The nanobody in this tutorial covers a mostly helical surface of a bacterial cytidine deaminase: a helix near the N-terminus, a neighbouring strand and part of another helix.

Target sequence: MEFSVLKEHALAYAKHREINNFVACGSVAAAILTAEGKVHVGISIDTACSMGFCAEHGAVAEMLKHREVRIEKVIAVTDSGTIVPPCGRCRELMSQLTQENNQTQVMINEDTIVTLESLLPADWKPHVVKHW

Starting nanobody: QVQLQESGGGLVQAGGSLRLSCAASGNTSSILRMGWYRQAPGKERELVAGISSDGYTRYADSVKGRFTISRDNAKNTVYLQMNSLKPEDTAVYYCAVIAYDEDDGGAHYTYWGQGTQVTVSS

The two are predicted to dock like this:
């Protein structure tokens, strides 16, 4: 599956929606292609008091419900269609699922695909565990 | 479990118009977005336009202002009106559907049409 198709999966949910004065969602959506060939999608949650979650967290939660951990490709988009790289929390979350996710392809803009490993320089985890 | 039937391609002079249609059948209740992709010889397949069930649209920059996507939800049919066609629009055009599959624990799938040739002569 090409990233252009994976982007459309994310775009299906990338629509900003205010729920009330405290909560909005959908300003960013993320799509994950698993090694098993499934697609999981999450949306951002923005809250008062900074209790929100990035879209990638939601996509990972759906993937974990299907007992999948190996991410082949990940993309996140705004509701205007702009590709955005994952935040640091989401990089670490995806990396902790399995060491094989070091090779996850991450689209960070329209022109650039990088590995998740390259987005986590000086990774602390190999200093405390042999493998995961 | 969604089948797609495309129609409306052909040969047209530059500056002309074509309308593509794609009818979806099968498990259509789970369709989230419908759209059109195109692939020219020697090039990667690119998104042309997409539309959500609530009518939210997106267009490739190269077609904005010239192409219009629309959808008839009752018929599960998506249309692409292509105006002011250029030779650069020559490609195979594919209908695509993004869907949620209830029977596979809510996984998301892409379904593809067979493609229809659009040729714009100078």
């Amino acid at each position: 599956m090409e990233f252009s198709v994976l982007k459309e999966h994310a775009l299906a949910y990338a629509k900003h929606r205010e729920i009330n004065n405290f909560v909005a969602c959908g300003s960013v959506a993320a799509a994950i292609l698993t090694a098993e060939g499934k697609v999981h999608v999450g949306i951002s949650i923005d809250t008062a008091c900074s209790m929100g979650f990035c879209a990638e967290h939601g996509a990972v939660a759906e993937m974990l419900k299907h007992r999948e951990v190996r991410i082949e490709k990940v993309i996140a988009v705004t509701d205007s269609g702009t590709i955005v790289p994952p935040c640091g929390r989401c990089r670490e979350l995806m990396s902790q699922l399995t060491q094989e996710n070091n090779q996850t392809q991450v689209m960070i803009n329209e022109d650039t695909i990088v590995t998740l490993e390259s987005l986590l320089p000086a990774d602390w985890k190999p200093h405390v565990v042999k493998h995961w | 479990q969604v089948q797609l039937q495309e129609s409306g391609g052909g040969l047209v002079q530059a500056g002309g118009s074509l309308r593509l249609s794609c009818a979806a059948s099968g498990n259509t209740s789970s369709i989230l977005r419908m759209g059109w992709y195109r692939q020219a010889p020697g090039k990667e397949r690119e998104l042309v336009a997409g539309i959500s069930s609530d009518g939210y649209t997106r267009y490739a920059d190269s077609v904005k202002g010239r192409f219009t996507i629309s959808r008839d939800n009752a018929k599960n049919t998506v249309y692409l009106q292509m105006n002011s066609l250029k030779p650069e629009d020559t490609a195979v055009y594919y209908c695509a559907v993004i869907a949620y599959d209830e029977d596979d624990g809510g996984a998301h799938y892409t379904y593809w049409g067979q493609g229809t040739q659009v040729t714009v002569s100078s």

All structures are modelled, and each effect on binding comes from computation rather than experiment. Numbering is sequential along each chain, not antibody-specific. Each candidate is made from, and compared with, the parent sequence, the best nanobody so far.

## Candidate 1

Problem: Nanobody G50 grazes target E8, R58 rests against target L11, and A107 skims target K38, V39 and H66. What do G50D, R58Y and A107D do?

Solution: Computed binding drops sharply, with no reliable placement of the nanobody. An aspartate near target E8 may repel it.

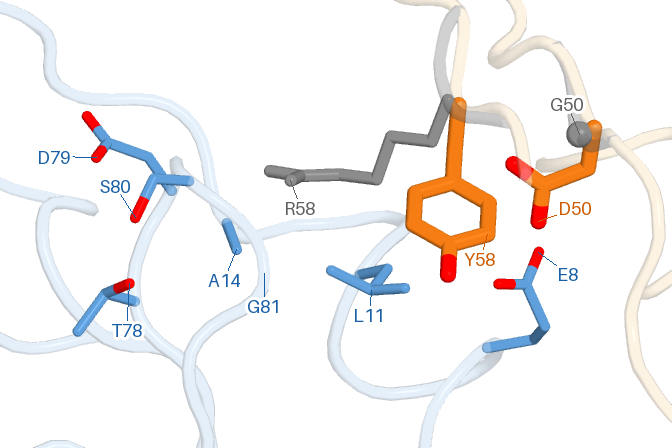
R58Y and G50D overlaid on the parent pose near target E8 and L11, with old side chains gray, new ones orange and target residues blue. Here and below, any dashes link polar atoms that lie close in one sampled model; the text follows the consensus of the predictions, so the two can differ.

## Candidate 2

Problem: Nanobody I98 lies against target E8 and H9, while G106 brushes target H66 and Y109 target H9. How do I98G, G106Q and Y109R fare?

Solution: The candidate underperforms badly in silico, and its position is uncertain. Glycine at 98 plausibly leaves a gap against the helix.

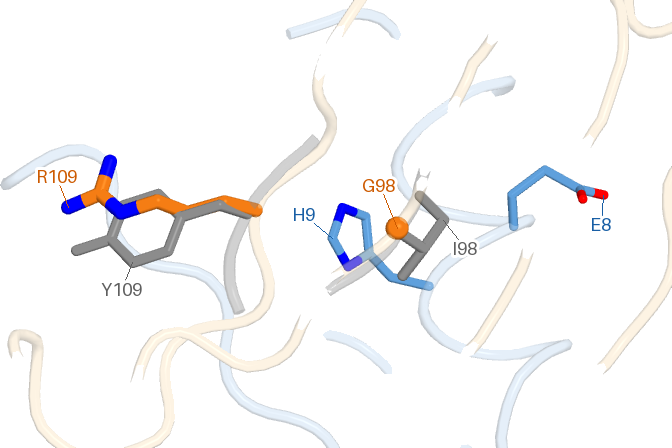
I98G and Y109R overlaid on the parent pose, with target E8 and H9.

## Candidate 3

Problem: Nanobody Y56 grazes target D79, and the G105 backbone hydrogen-bonds to target H66. What follows from Y56H and G105L?

Solution: Computed binding goes up, making this the parent sequence. Nanobody H56 still only grazes target D79, while L105 leans on target H66. That added packing may help, though neither edit is tested alone.

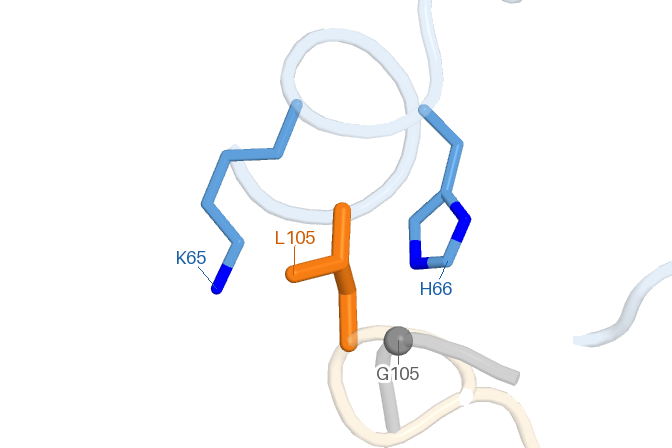
G105L beside target K65 and H66.

## Candidate 4

Problem: Nanobody H108 hydrogen-bonds to target Y13, nestles against target Y13, V39 and V41, and pairs backbones with V39. Nanobody I98 meets the target helix, and L105 target H66. What about I98P, L105G and H108P?

Solution: Computed binding falls steeply, and no dependable pose emerges. Proline lacks an amide hydrogen and restricts the backbone, so it could disrupt the pairing and distort CDR3.

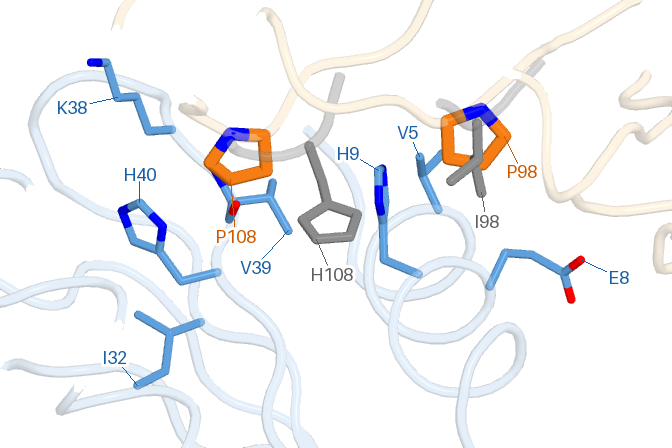
H108P and I98P overlaid on the parent pose, near target E8, H9 and V39.

## Candidate 5

Problem: Nanobody H56 skims target D79, I98 contacts target E8 and H9, and H108 bonds to target Y13 and V39. Where do H56Y, I98P and H108A lead?

Solution: They lead to a large drop in computed binding and an unsettled pose. Alanine permits backbone pairing but offers no side-chain hydrogen bond, and proline may again distort the loop.

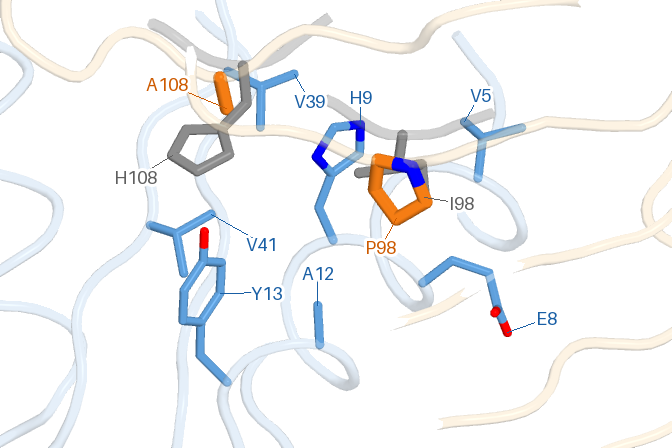
H108A and I98P with target E8, H9, Y13 and V39.

## Candidate 6

Problem: Nanobody G50 sits near target E8, and D54 forms a salt bridge with target K15. What happens with G50D and D54N?

Solution: This pair greatly underperforms in silico, with no trustworthy pose. Asparagine removes the bridging charge, but G50D, shared with candidate 1, may matter more by crowding an acidic neighbour.

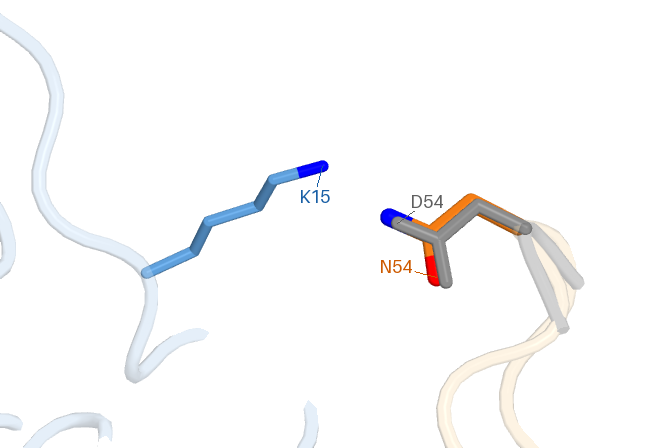
D54N overlaid on the parent pose, beside target K15.

## Candidate 7

Problem: Nanobody L32 covers target A12 and Y13, I98 meets target E8 and H9, and Y109 brushes target H9 and K38. What is the effect of L32I, I98L and Y109S?

Solution: Computed binding goes far down. Nanobody I32 and L98 keep the same partners, and S109 still brushes target H9. Nanobody R33 loses its packing against target L11 and A12, while Y37 gains contact with target S4. Altered side-chain branching may shift the fit, but the contacts hardly explain so large a loss.

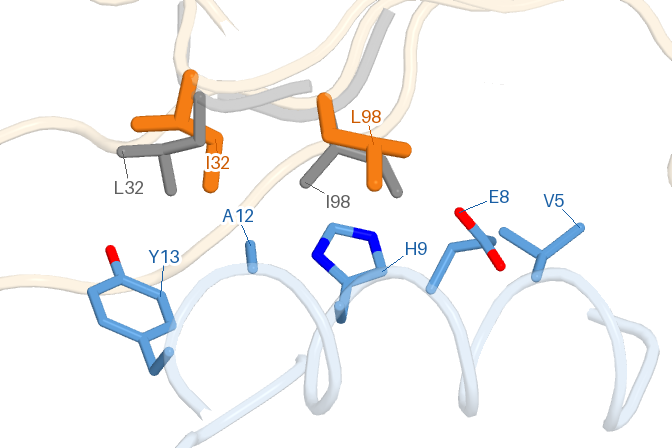
I98L and L32I against target E8, H9, A12 and Y13.

## Candidate 8

Problem: Nanobody R58 now salt-bridges target E8 and lies along target L11 and the like-charged K7. Nanobody I98 also touches target E8. How do R58K and I98D compare?

Solution: They underperform by a wide margin in silico, leaving the pose unresolved. Lysine keeps the charge, but aspartate at 98 would face target E8, a likely repulsion.

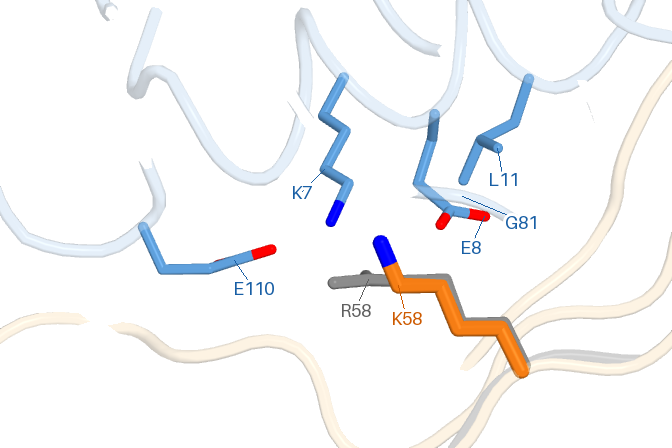
R58K overlaid on the parent pose, near target K7, E8 and L11.

## Candidate 9

Problem: Nanobody R58 bridges to target E8, and H108 hydrogen-bonds to target Y13. What comes of R58Y and H108L?

Solution: Computed binding plunges, and the nanobody cannot be placed with confidence. Tyrosine has no charge to pair, and leucine's side chain cannot hydrogen-bond, so either loss could contribute.

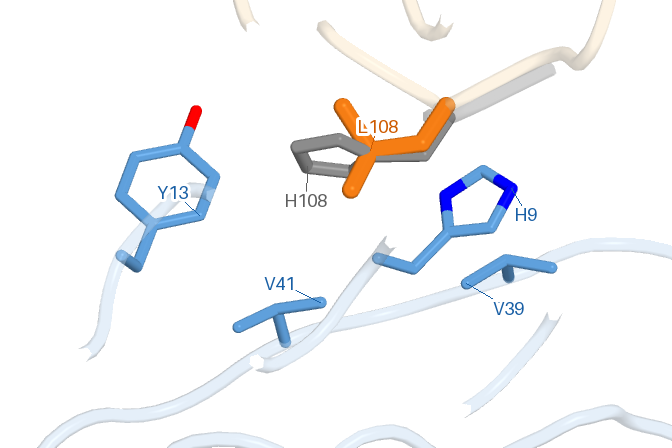
H108L among target H9, Y13, V39 and V41.

## Candidate 10

Problem: Nanobody D104 salt-bridges target K38, and its backbone hydrogen-bonds to target H66. Nanobody Y109 skims target H9 and K38. What do D104L and Y109F bring?

Solution: The result is much lower computed binding, without a credible pose. Phenylalanine removes only a hydroxyl, so losing the charge opposite target K38 seems the likelier cause.

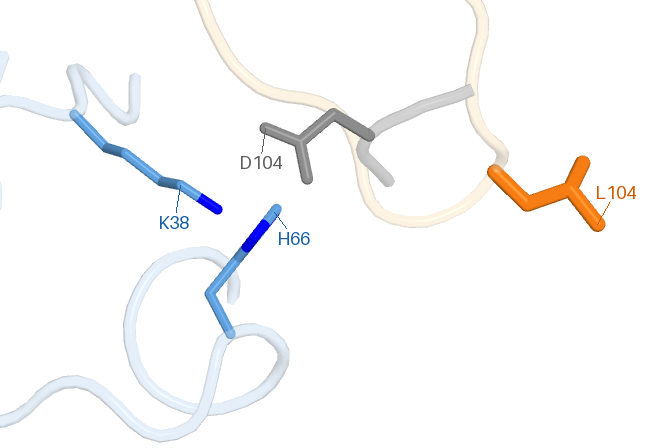
D104L overlaid on the parent pose, by target K38 and H66.

## Candidate 11

Problem: Nanobody I98 rests on target E8 and H9, and H108 on target Y13, V39 and V41. How do I98P and H108A perform with H56 retained?

Solution: They again underperform heavily in silico, with the pose in doubt. This pair therefore suffices for a loss like candidate 5's, probably by weakening CDR3's hold.

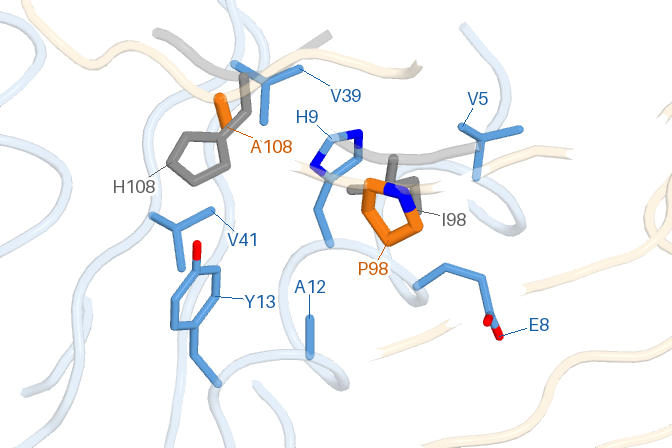
H108A and I98P near target H9, Y13, V39 and V41.

## Candidate 12

Problem: Nanobody D54 pairs with target K15, D104 with target K38, and I98 fits against the target helix. What results from D54Y, I98Y and D104N?

Solution: Down goes computed binding, a long way, and no clear pose remains. Tyrosine may be too bulky at 98, and asparagine cannot supply the charge at 104.

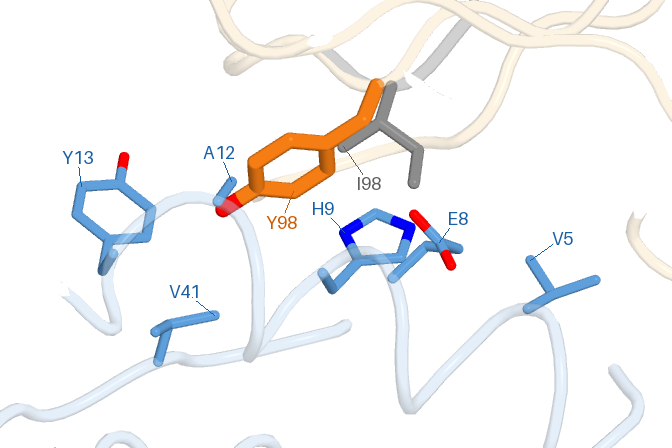
I98Y near target V5, E8, H9 and A12.

## Candidate 13

Problem: Nanobody D54 bridges to target K15, L105 leans on target H66, and H108 bonds to target Y13 and V39. What do D54G, L105G and H108S change?

Solution: The candidate outperforms in silico and becomes the parent sequence. Nanobody G54 has no steady contact, and G105 only brushes target E62, K65 and H66. Nanobody S108 hydrogen-bonds to target H9, touches target H9 and V39, and keeps the backbone pairing.

Elsewhere, nanobody R58 gains a hydrogen bond to the target S4 backbone, and D104 gains one to target H66. Target E2 loses its salt bridge with nanobody R45 and lies near the like-charged nanobody E44. A small polar serine may let the interface settle better, though no edit is isolated. The bridge to target K15 appears dispensable.

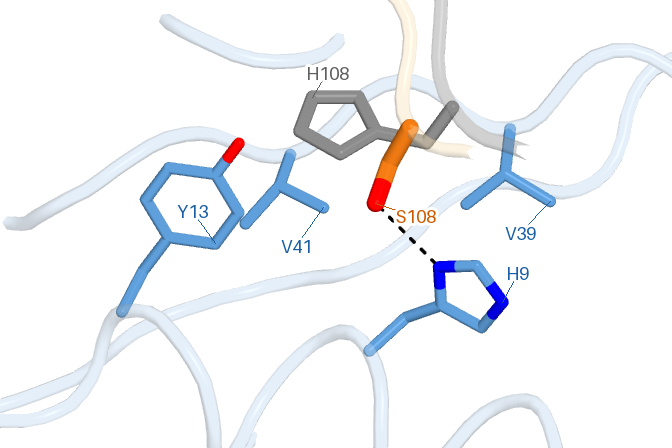
H108S with target H9, Y13, V39 and V41.

## Candidate 14

Problem: Nanobody G105 lightly touches target E62, K65 and H66, and Y109 grazes target H9 and K38. How do G105D and Y109H turn out?

Solution: Computed binding goes down. Yet nanobody D105 contacts and salt-bridges target K65, H109 still grazes target H9, and S108 gains packing and a hydrogen bond with target Y13. These contacts do not explain the decline.

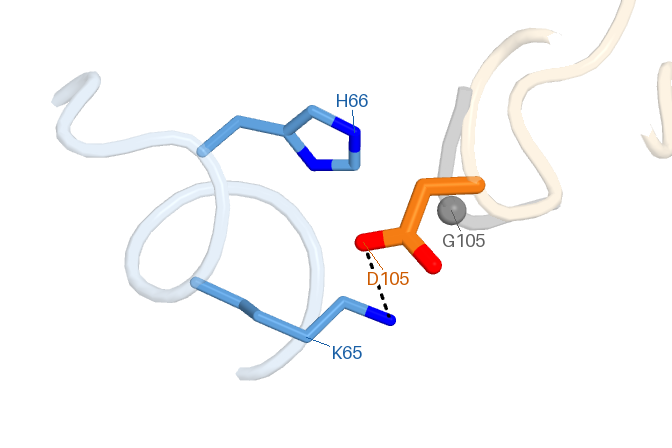
G105D beside target K65 and H66.

## Candidate 15

Problem: Nanobody R58 engages target S4, K7 and E8, I98 meets target E8 and H9, and S108 bonds to target H9 and V39. What about R58Q, I98K and S108W?

Solution: In silico, this candidate underperforms severely and has no reliable pose. Glutamine forfeits the salt bridge, lysine brings charge into a packed site, and tryptophan may crowd the strand.

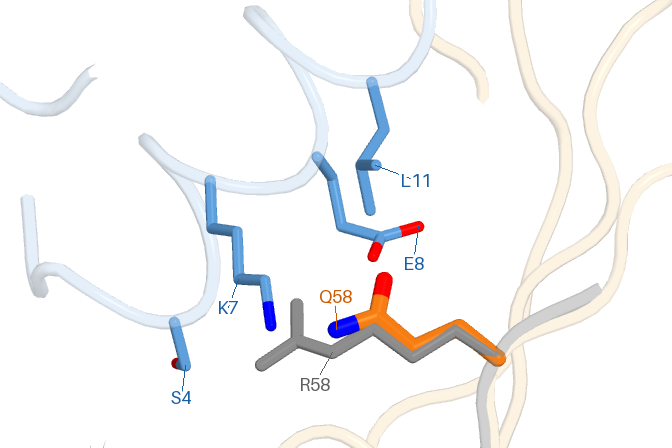
R58Q overlaid on the parent pose, near target S4, K7, E8 and L11.

## Candidate 16

Problem: Nanobody D104 links to target K38 and H66, and S108 hydrogen-bonds to target H9. What follows from D104S and S108A?

Solution: Computed binding falls a great deal, and the placement becomes uncertain. The edits remove a charge and a hydroxyl, suggesting that CDR3 needs polar partners here and that small size is not enough.

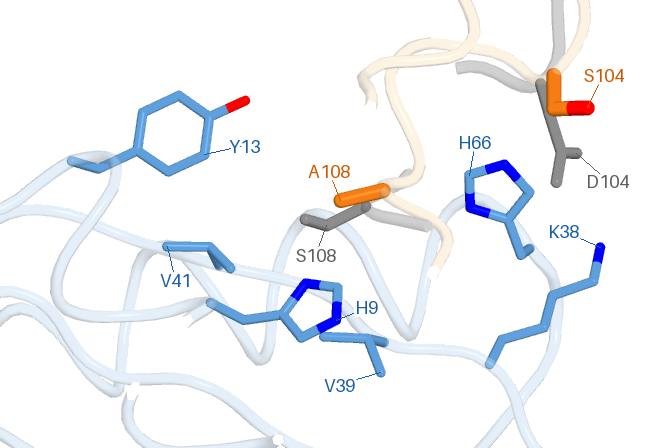
S108A and D104S with target H9, K38, V39 and H66.

## Candidate 17

Problem: Nanobody R33 salt-bridges target E8 and stretches across target L11 and A12, while Y100 brushes target Y13. How do R33K and Y100F fare?

Solution: Although both edits are conservative, computed binding drops far, with no convincing pose. Lysine may lack arginine's reach and flat hydrogen-bonding head, though the lost tyrosine hydroxyl could also matter.

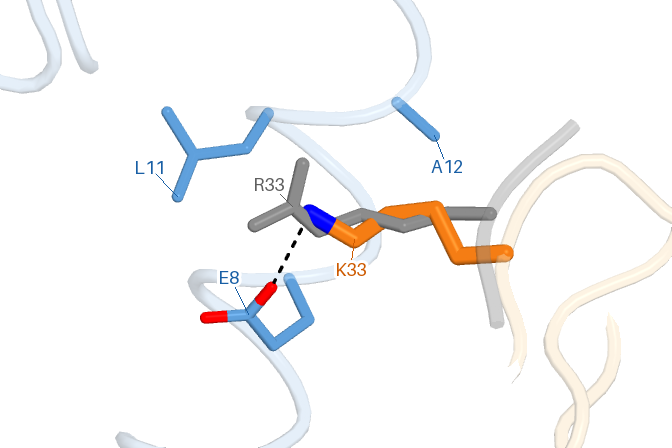
R33K beside target E8, L11 and A12.

## Candidate 18

Problem: Nanobody R58 bonds to target S4 and E8 and lies along target K7, while G106 skims target Y13 and E62. What do R58L and G106K do?

Solution: The pair underperforms in silico. Nanobody L58 only grazes target K7, E8 and L11, and K106 finds no stable partner. Losing arginine's salt bridge and hydrogen bond probably outweighs any relief from repulsion by target K7.

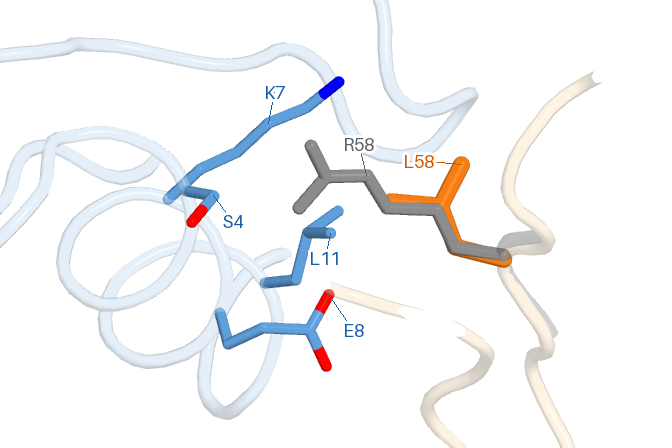
R58L near target S4, K7, E8 and L11.

## What the predictions favor

The best design is candidate 13, which differs from the start by D54G, Y56H and H108S. It far outperforms the start in silico, and its predicted interface is moderately confident.

Final nanobody: QVQLQESGGGLVQAGGSLRLSCAASGNTSSILRMGWYRQAPGKERELVAGISSGGHTRYADSVKGRFTISRDNAKNTVYLQMNSLKPEDTAVYYCAVIAYDEDDGGASYTYWGQGTQVTVSS

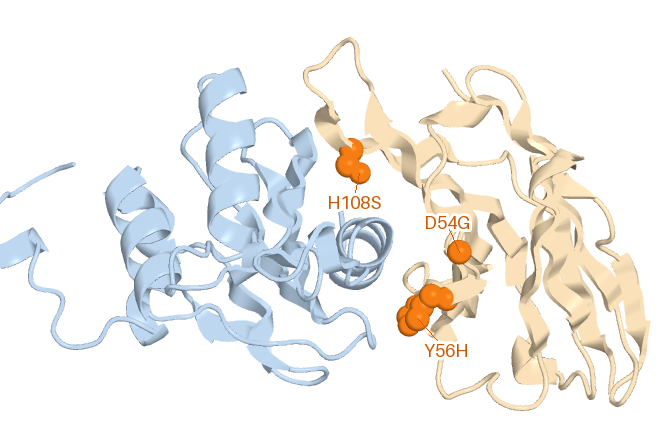
The final complex, with the target pale blue, the nanobody pale orange and side chains that differ from the start as orange spheres.

Along the target's first helix, the predictions favor arginines at nanobody 33 and 58 to pair with target E8, and isoleucine at 98 against target E8 and H9. Nanobody L32 covers target A12 and Y13, L47 meets target E8, and Y37 and W112 supply aromatic packing against target V5.

At the neighbouring strand, they favor aspartate at nanobody 104 for target K38 and H66. Position 108 suits a hydrogen-bonding side chain, serine in the best design, with a backbone that pairs with target V39. Nanobody T110 also hydrogen-bonds to target H9.

The predictions disfavor acidic side chains facing target E8, proline at nanobody 98 or 108, and nonpolar replacements at 104 or 108. Every candidate that replaces I98 loses heavily in computed binding. Because edits always come in groups, these preferences remain inferences.